Designing a nanobody against a plasmid stabilization protein

The target is a plasmid stabilization system protein from Planctomycetota, or possibly one domain of it: MLVELRPEASDDLVSAAEYFNDKSLGWGDHFLESIESDLLDLEREAGIHALHHGMPCKFASVFPFAIYYRIETSVAMVYAILSCRMDPGVHMTILKDRG

The starting nanobody is: QVQLVESGGGSVQAGGSLRLSCAASGVTSIILVMGWFRQAPGKQREFVAAISWRVDITYYADSVKGRFTITRDNAKNTMYLQMDSLKPEDTAVYYCNAIFDGRSPDFSFYWGQGTQVTVSS

Structure prediction before any mutation:
Amino acid sequence: MLVELRPEASDDLVSAAEYFNDKSLGWGDHFLESIESDLLDLEREAGIHALHHGMPCKFASVFPFAIYYRIETSVAMVYAILSCRMDPGVHMTILKDRG
Amino acid sequence: QVQLVESGGGSVQAGGSLRLSCAASGVTSIILVMGWFRQAPGKQREFVAAISWRVDITYYADSVKGRFTITRDNAKNTMYLQMDSLKPEDTAVYYCNAIFDGRSPDFSFYWGQGTQVTVSS
Repeated sequence: MLVELRPEASDDLVSAAEYFNDKSLGWGDHFLESIESDLLDLEREAGIHALHHGMPCKFASVFPFAIYYRIETSVAMVYAILSCRMDPGVHMTILKDRG
Repeated sequence: QVQLVESGGGSVQAGGSLRLSCAASGVTSIILVMGWFRQAPGKQREFVAAISWRVDITYYADSVKGRFTITRDNAKNTMYLQMDSLKPEDTAVYYCNAIFDGRSPDFSFYWGQGTQVTVSS
């Protein structure tokens, strides 16, 4: 199944990579490669994940991030990629605003 | 408090090998990722390699890929960098850095003191 990111989810990745690079340049690239591997796995796994805050959610393998998506037509549309270290209320607010 | 201590640095001729170690002590939270960075005189610190602490995922900078191998021993809270086919361009201070599961919403980052690697031609 094709996986696509909403612009807001792409911004989530950029913001997280910038955060990690601000701590030590190079951590952002590692983060991005790890998440890209998780998104590639989602092409095979879309539809099997439990709901979190009303949306299917894949947890990333290396970094504690939640990948929220919906199946729209024949595409797994990613709405958000958020740190699991945020308060759960923050995740709910973000997801409500996006979709 | 978390302390990261590098060891294993030294001088070798080009084509030689060295093995670096980074041991973490005072660990009170979960290690997520550990990595190696290096800084040559007059240059910016650059990323070398990283290893995930719970899954078998590694990442290498292009300049060291195929020559360096990062490994870990979770029981000892220690990571290693095996450096083979060393080149004069690898001469730098090598730093250990670790990402810990920190207080929400942040992660904690710790640096070691560094260990010198010198490769002569």

The site combines helical target residues, including Tyr19, Phe20, Lys23, Trp27 and His30, with a stretch from Val62 to Phe65 and the loop residue Arg85. The nanobody meets it with all three binding loops (CDR1 to CDR3) and part of its framework. Numbering runs sequentially along each chain, without an antibody scheme. Every structure here is predicted, and each binding outcome is computed from it rather than measured. Each mutant is built on and compared with the best design so far, called the template.

The first swap is F109Y. In CDR3, Phe109 rests against the target's Tyr19, Phe20, Lys23 and Trp27. Computed binding goes down. Tyrosine keeps only the Lys23 contact, although the binder's Asn97 gains a hydrogen bond to target Ser24. The added hydroxyl probably fits poorly among the aromatic rings.

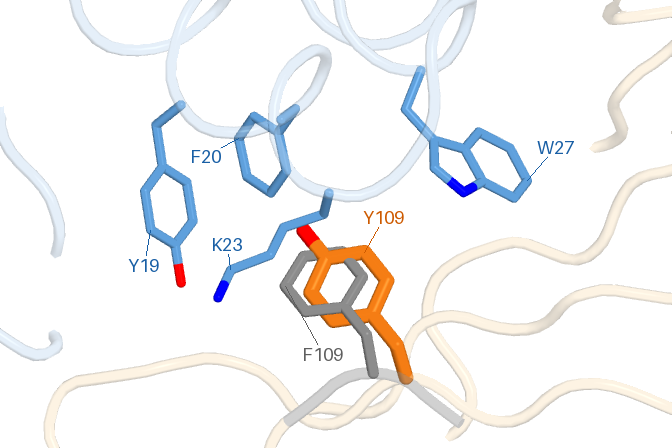
F109Y, with the old side chain in gray, the new one in orange, and target Tyr19, Phe20, Lys23 and Trp27 in blue. In every panel, a dashed line is a polar contact in that particular model; a bond that most other predictions lack is treated as absent in the text.

I57V shortens a CDR2 residue that touches target Val62. The swap is predicted to improve binding and enters the template. Valine touches the same residue, so the contacts do not explain the gain.

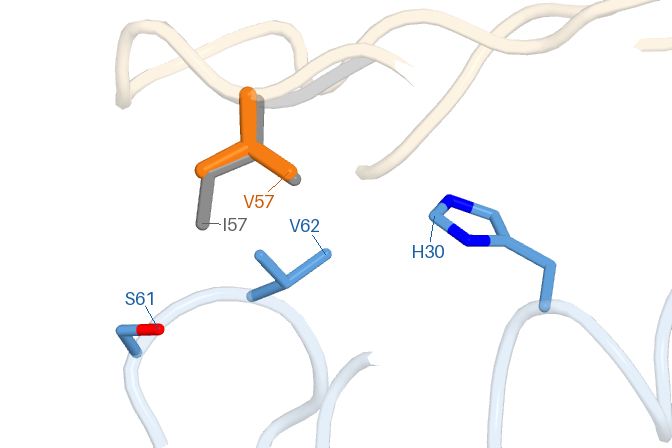
I57V beside target His30, Ser61 and Val62.

F107I changes a CDR3 residue that contacts the target's Tyr19, Phe20, Pro64, Phe65 and Arg85, and whose backbone hydrogen-bonds to Tyr19. Predicted affinity falls sharply, and the nanobody can no longer be placed reliably. Isoleucine is also hydrophobic, which suggests that this pocket needs the size and flat shape of a ring.

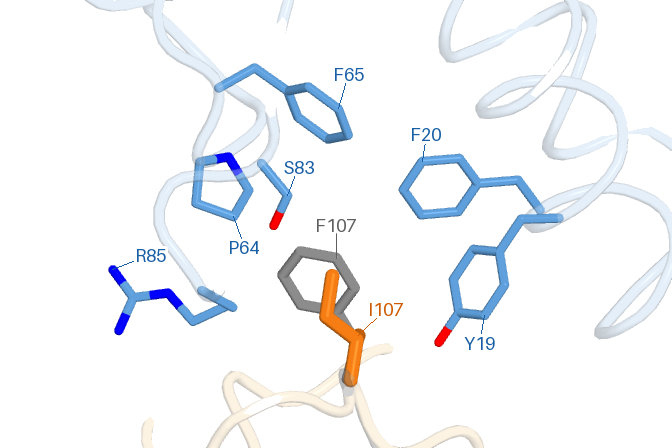
F107I among target Tyr19, Phe20, Pro64, Phe65 and Arg85.

S52D+G102S+F107S alters the same ring along with Ser52, which touches target Val62 from CDR2, and Gly102, whose backbone hydrogen-bonds to target Arg85. This mutant is predicted to bind far more weakly, with no dependable model of the complex. Losing Phe107 could be enough, but the swaps cannot be separated.

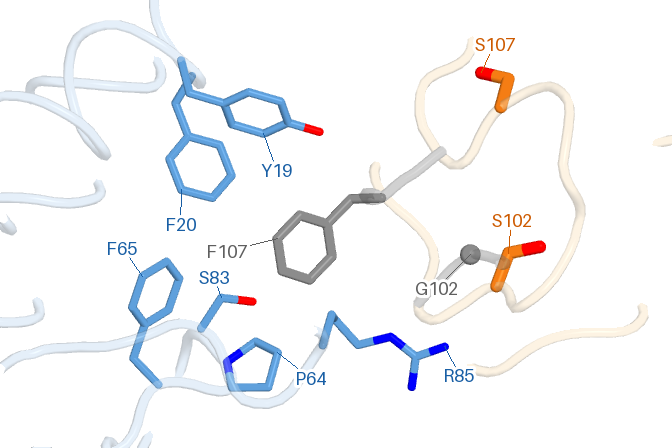
F107S and G102S, overlaid on the template's pose, near target Tyr19, Phe20, Phe65 and Arg85.

G35T adds a side chain in CDR1, where Gly35 just grazes target Trp27. Computed binding goes down steeply, and no convincing arrangement emerges. Glycine may leave room that the tryptophan needs.

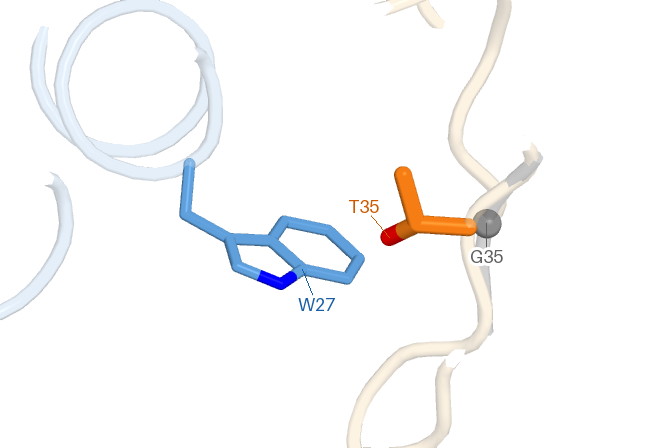
G35T, overlaid on the template's pose, beside target Trp27.

S104Y+D106E+F109Y lies wholly in CDR3. Ser104 hydrogen-bonds to the backbone of target Arg85, Asp106 bonds to target Tyr19, and Phe109 sits among the target's rings. Predicted affinity decreases greatly, leaving the nanobody's placement uncertain. F109Y is unfavorable alone and probably contributes, though the other swaps' shares are unknown.

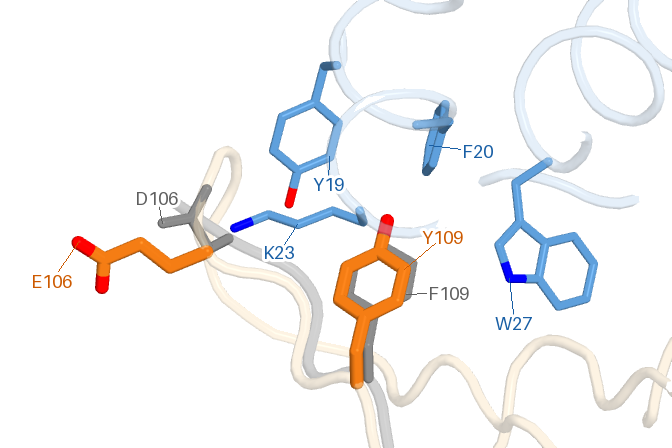
F109Y and D106E with target Tyr19, Phe20, Lys23 and Trp27.

R103G removes a CDR3 side chain that only brushes target Arg85. It is predicted to impair binding. Glycine makes similarly faint contact, so the interface offers no clear reason, though a floppier loop is one possibility.

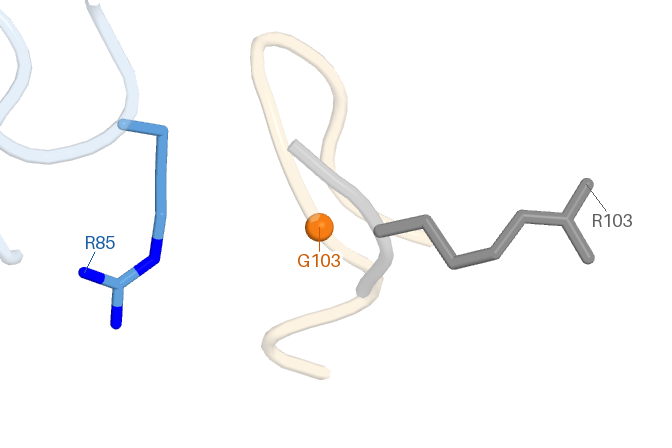
R103G next to target Arg85.

V33A+S104T+D106E spans two loops. Val33 in CDR1 touches target Trp27 and Phe63, while Ser104 and Asp106 make their hydrogen bonds to target Arg85 and Tyr19. Predicted affinity rises sharply, and this mutant becomes the template.

Glu106 keeps the Tyr19 bond and adds a salt bridge to target Lys23, plausibly because glutamate reaches farther than aspartate. Ala33 retains only Trp27, and Thr104 gives up the Arg85 bond. Elsewhere, the binder's Leu32 picks up Phe63, Ser52 gains a hydrogen bond to target His30, and Val57 trades target Val62 for Glu33, while Phe109 loses Tyr19. The smaller alanine may let CDR2 settle against the helix, but no single swap can take the credit.

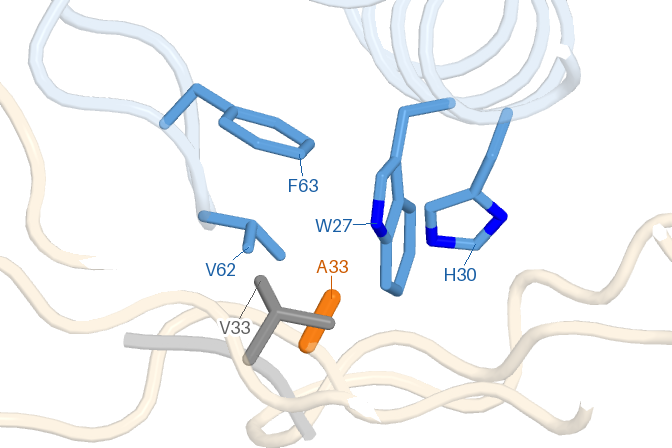
V33A with target Trp27, His30, Val62 and Phe63.

Next comes S52A+R54N+P105R. Ser52 now hydrogen-bonds to target His30 through both backbone and side chain. Arg54 skims target Ser61 and Val62, and Pro105 skims target Arg85. Computed binding goes down a long way. Ala52 keeps Val62 but loses both bonds, Asn54 has no stable partner, and Arg105 makes only glancing contacts. Val57 also leaves target Glu33 and Ser34, so the missing hydroxyl may have been holding CDR2 in place.

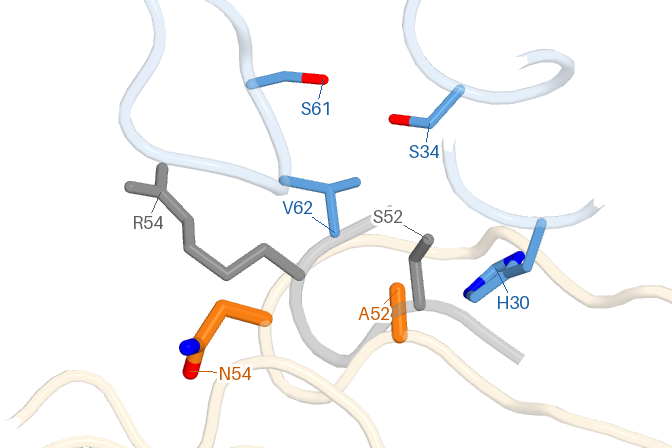
S52A and R54N near target His30, Ser34, Ser61 and Val62.

A33L+S52A+V57T changes the binder residues that meet target Trp27, His30 and the Glu33 and Ser34 pair, respectively. The mutant is predicted to bind much more weakly. Leu33 adds contacts with target Val62 and Phe63, but the His30 bonds vanish and Thr57 shifts to Val62. Extra hydrophobic contact apparently cannot make up for disturbing CDR2.

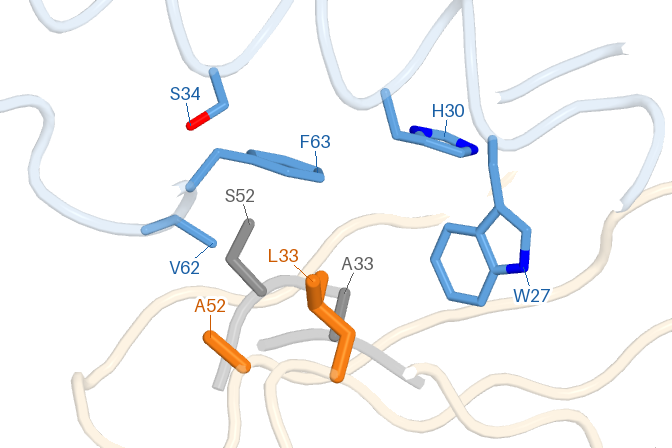
A33L and S52A with target Trp27, His30, Val62 and Phe63.

In S52A+R103E+E106D, the serine swap is joined by changes to Arg103, which lies against the like-charged target Arg85, and Glu106, the partner of target Tyr19 and Lys23. There is a large fall in predicted affinity. Glu103 makes a backbone hydrogen bond to Arg85, but Asp106 loses both its hydrogen bond and the salt bridge, and Ala52 loses His30. These losses likely outweigh any relief of charge repulsion.

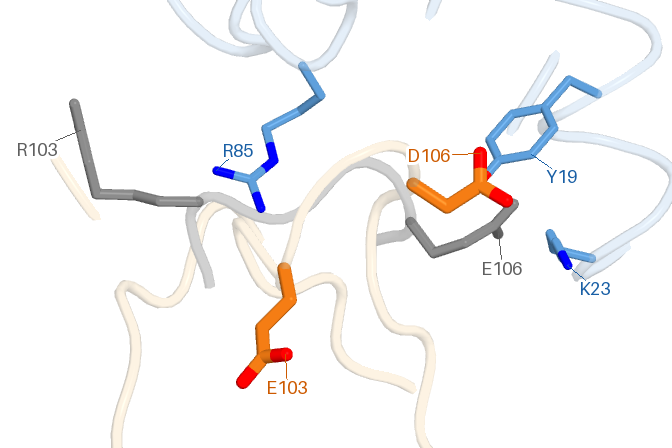
E106D and R103E with target Tyr19, Lys23 and Arg85.

S52L changes only the serine that bonds to target His30 and touches Val62. It is predicted to impair binding severely. Leucine lies against target Phe63 instead, and several framework contacts shift. Together with the mutants carrying S52A, this suggests the position needs a side chain that is both small and able to hydrogen-bond.

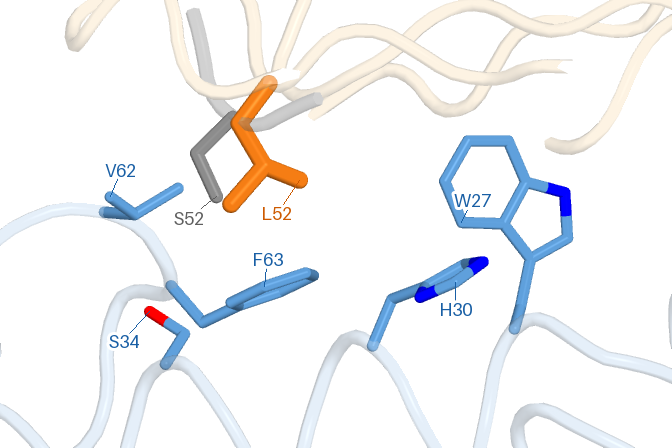
S52L among target Trp27, His30, Val62 and Phe63.

N97W replaces a CDR3 asparagine that touches target Trp27 and hydrogen-bonds to it. Predicted affinity decreases steeply, and the complex has no trustworthy geometry. A second tryptophan would probably crowd the target's own while removing its bonding partner.

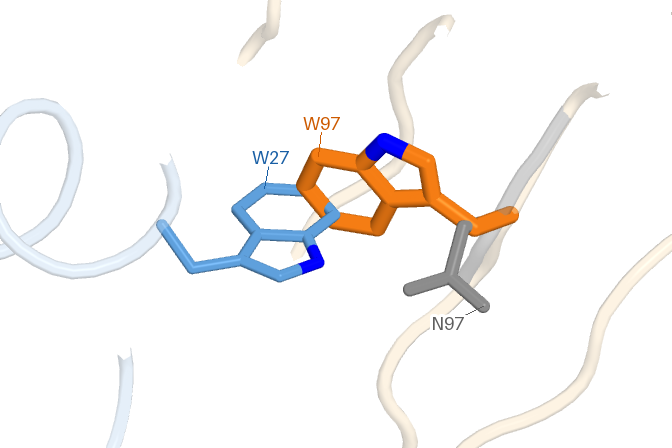
N97W, overlaid on the template's pose, beside target Trp27.

L32M alters a CDR1 leucine nestled against target Val62, Phe63 and Pro64. Computed binding goes down. Methionine keeps Phe63 and Pro64 but loses Val62, so branched leucine seems the closer fit for this loop.

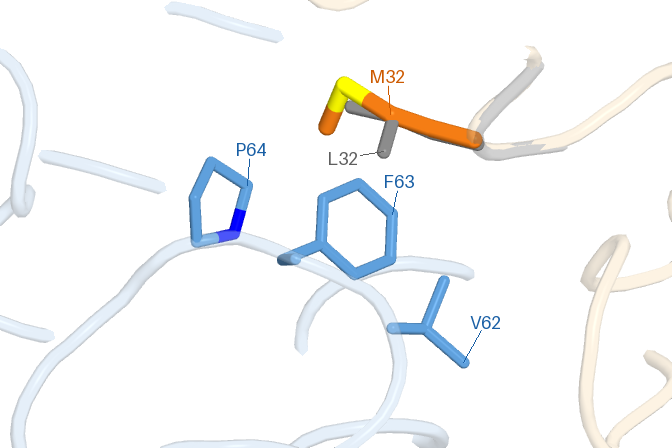
L32M against target Val62, Phe63 and Pro64.

R54H+V57L+T104W involves Val57, which touches target Glu33 and Ser34, and two lightly engaged residues, Arg54 near target Ser61 and Val62 and Thr104 near target Arg85. The mutant is predicted to bind more weakly. Trp104 spreads across a broad target patch including Tyr19, Phe20, Phe65 and Arg85, Leu57 meets target His30 and Ser34, and His54 finds no lasting contact. Meanwhile, Glu106 loses Tyr19. The tryptophan may rearrange CDR3 at a cost, though the other swaps could also be responsible.

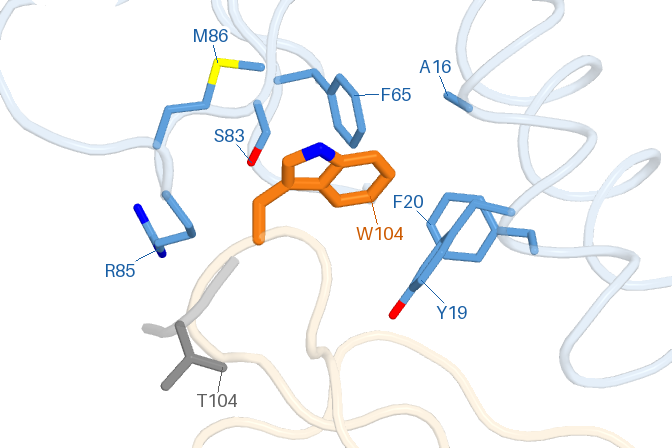
T104W, with the template overlaid on the mutant's pose, among target Tyr19, Phe20, Phe65 and Arg85.

G35W+P105G+F109Y changes Gly35 beside target Trp27, Pro105 near target Arg85, and Phe109, now against target Phe20, Lys23 and Trp27. Predicted affinity falls heavily, with no reliable placement. As with G35T, crowding of Trp27 is a plausible cause, and F109Y may add to the loss.

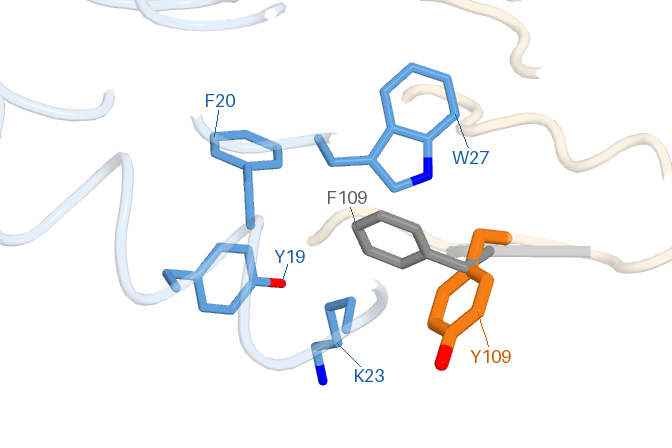
F109Y, overlaid on the template's pose, with target Tyr19, Phe20, Lys23 and Trp27.

The best design overall carries V33A+I57V+S104T+D106E and is predicted to bind far more tightly than the start, with a confidently modelled interface: QVQLVESGGGSVQAGGSLRLSCAASGVTSIILAMGWFRQAPGKQREFVAAISWRVDVTYYADSVKGRFTITRDNAKNTMYLQMDSLKPEDTAVYYCNAIFDGRTPEFSFYWGQGTQVTVSS

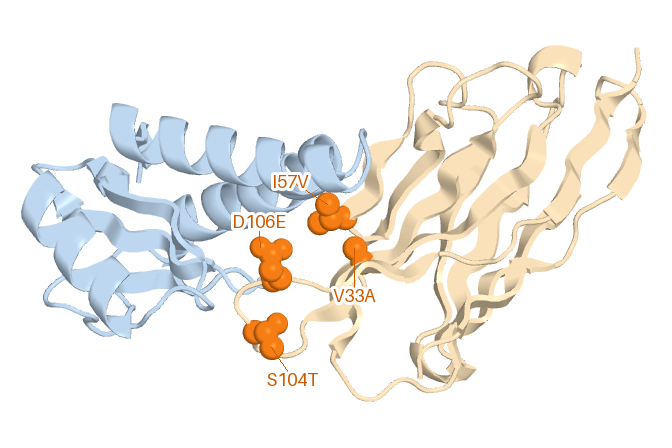
The final complex, with the target in pale blue, the nanobody in pale orange, and the changed side chains as orange spheres.

The predictions favor a binder that surrounds target Trp27 without crowding it, using glycine at 35, a small residue at 33 and a hydrogen-bonding asparagine at 97. They favor phenylalanines at 107 and 109 for the aromatic patch around target Phe20, and leucine at 32 for the loop around target Phe63. In CDR2, Ser52 supplies the bonds to target His30, and valine is preferred to isoleucine at 57. Glu106 appears to suit target Tyr19 and Lys23, although that swap is never tested alone.

The changes to avoid, on the same computed evidence, are added bulk beside target Trp27, tyrosine at binder position 109, glycine at 103, and loss of the Phe107 ring or the Ser52 hydroxyl. Larger side chains that touch more of this target are not expected to help when existing hydrogen bonds are lost along the way.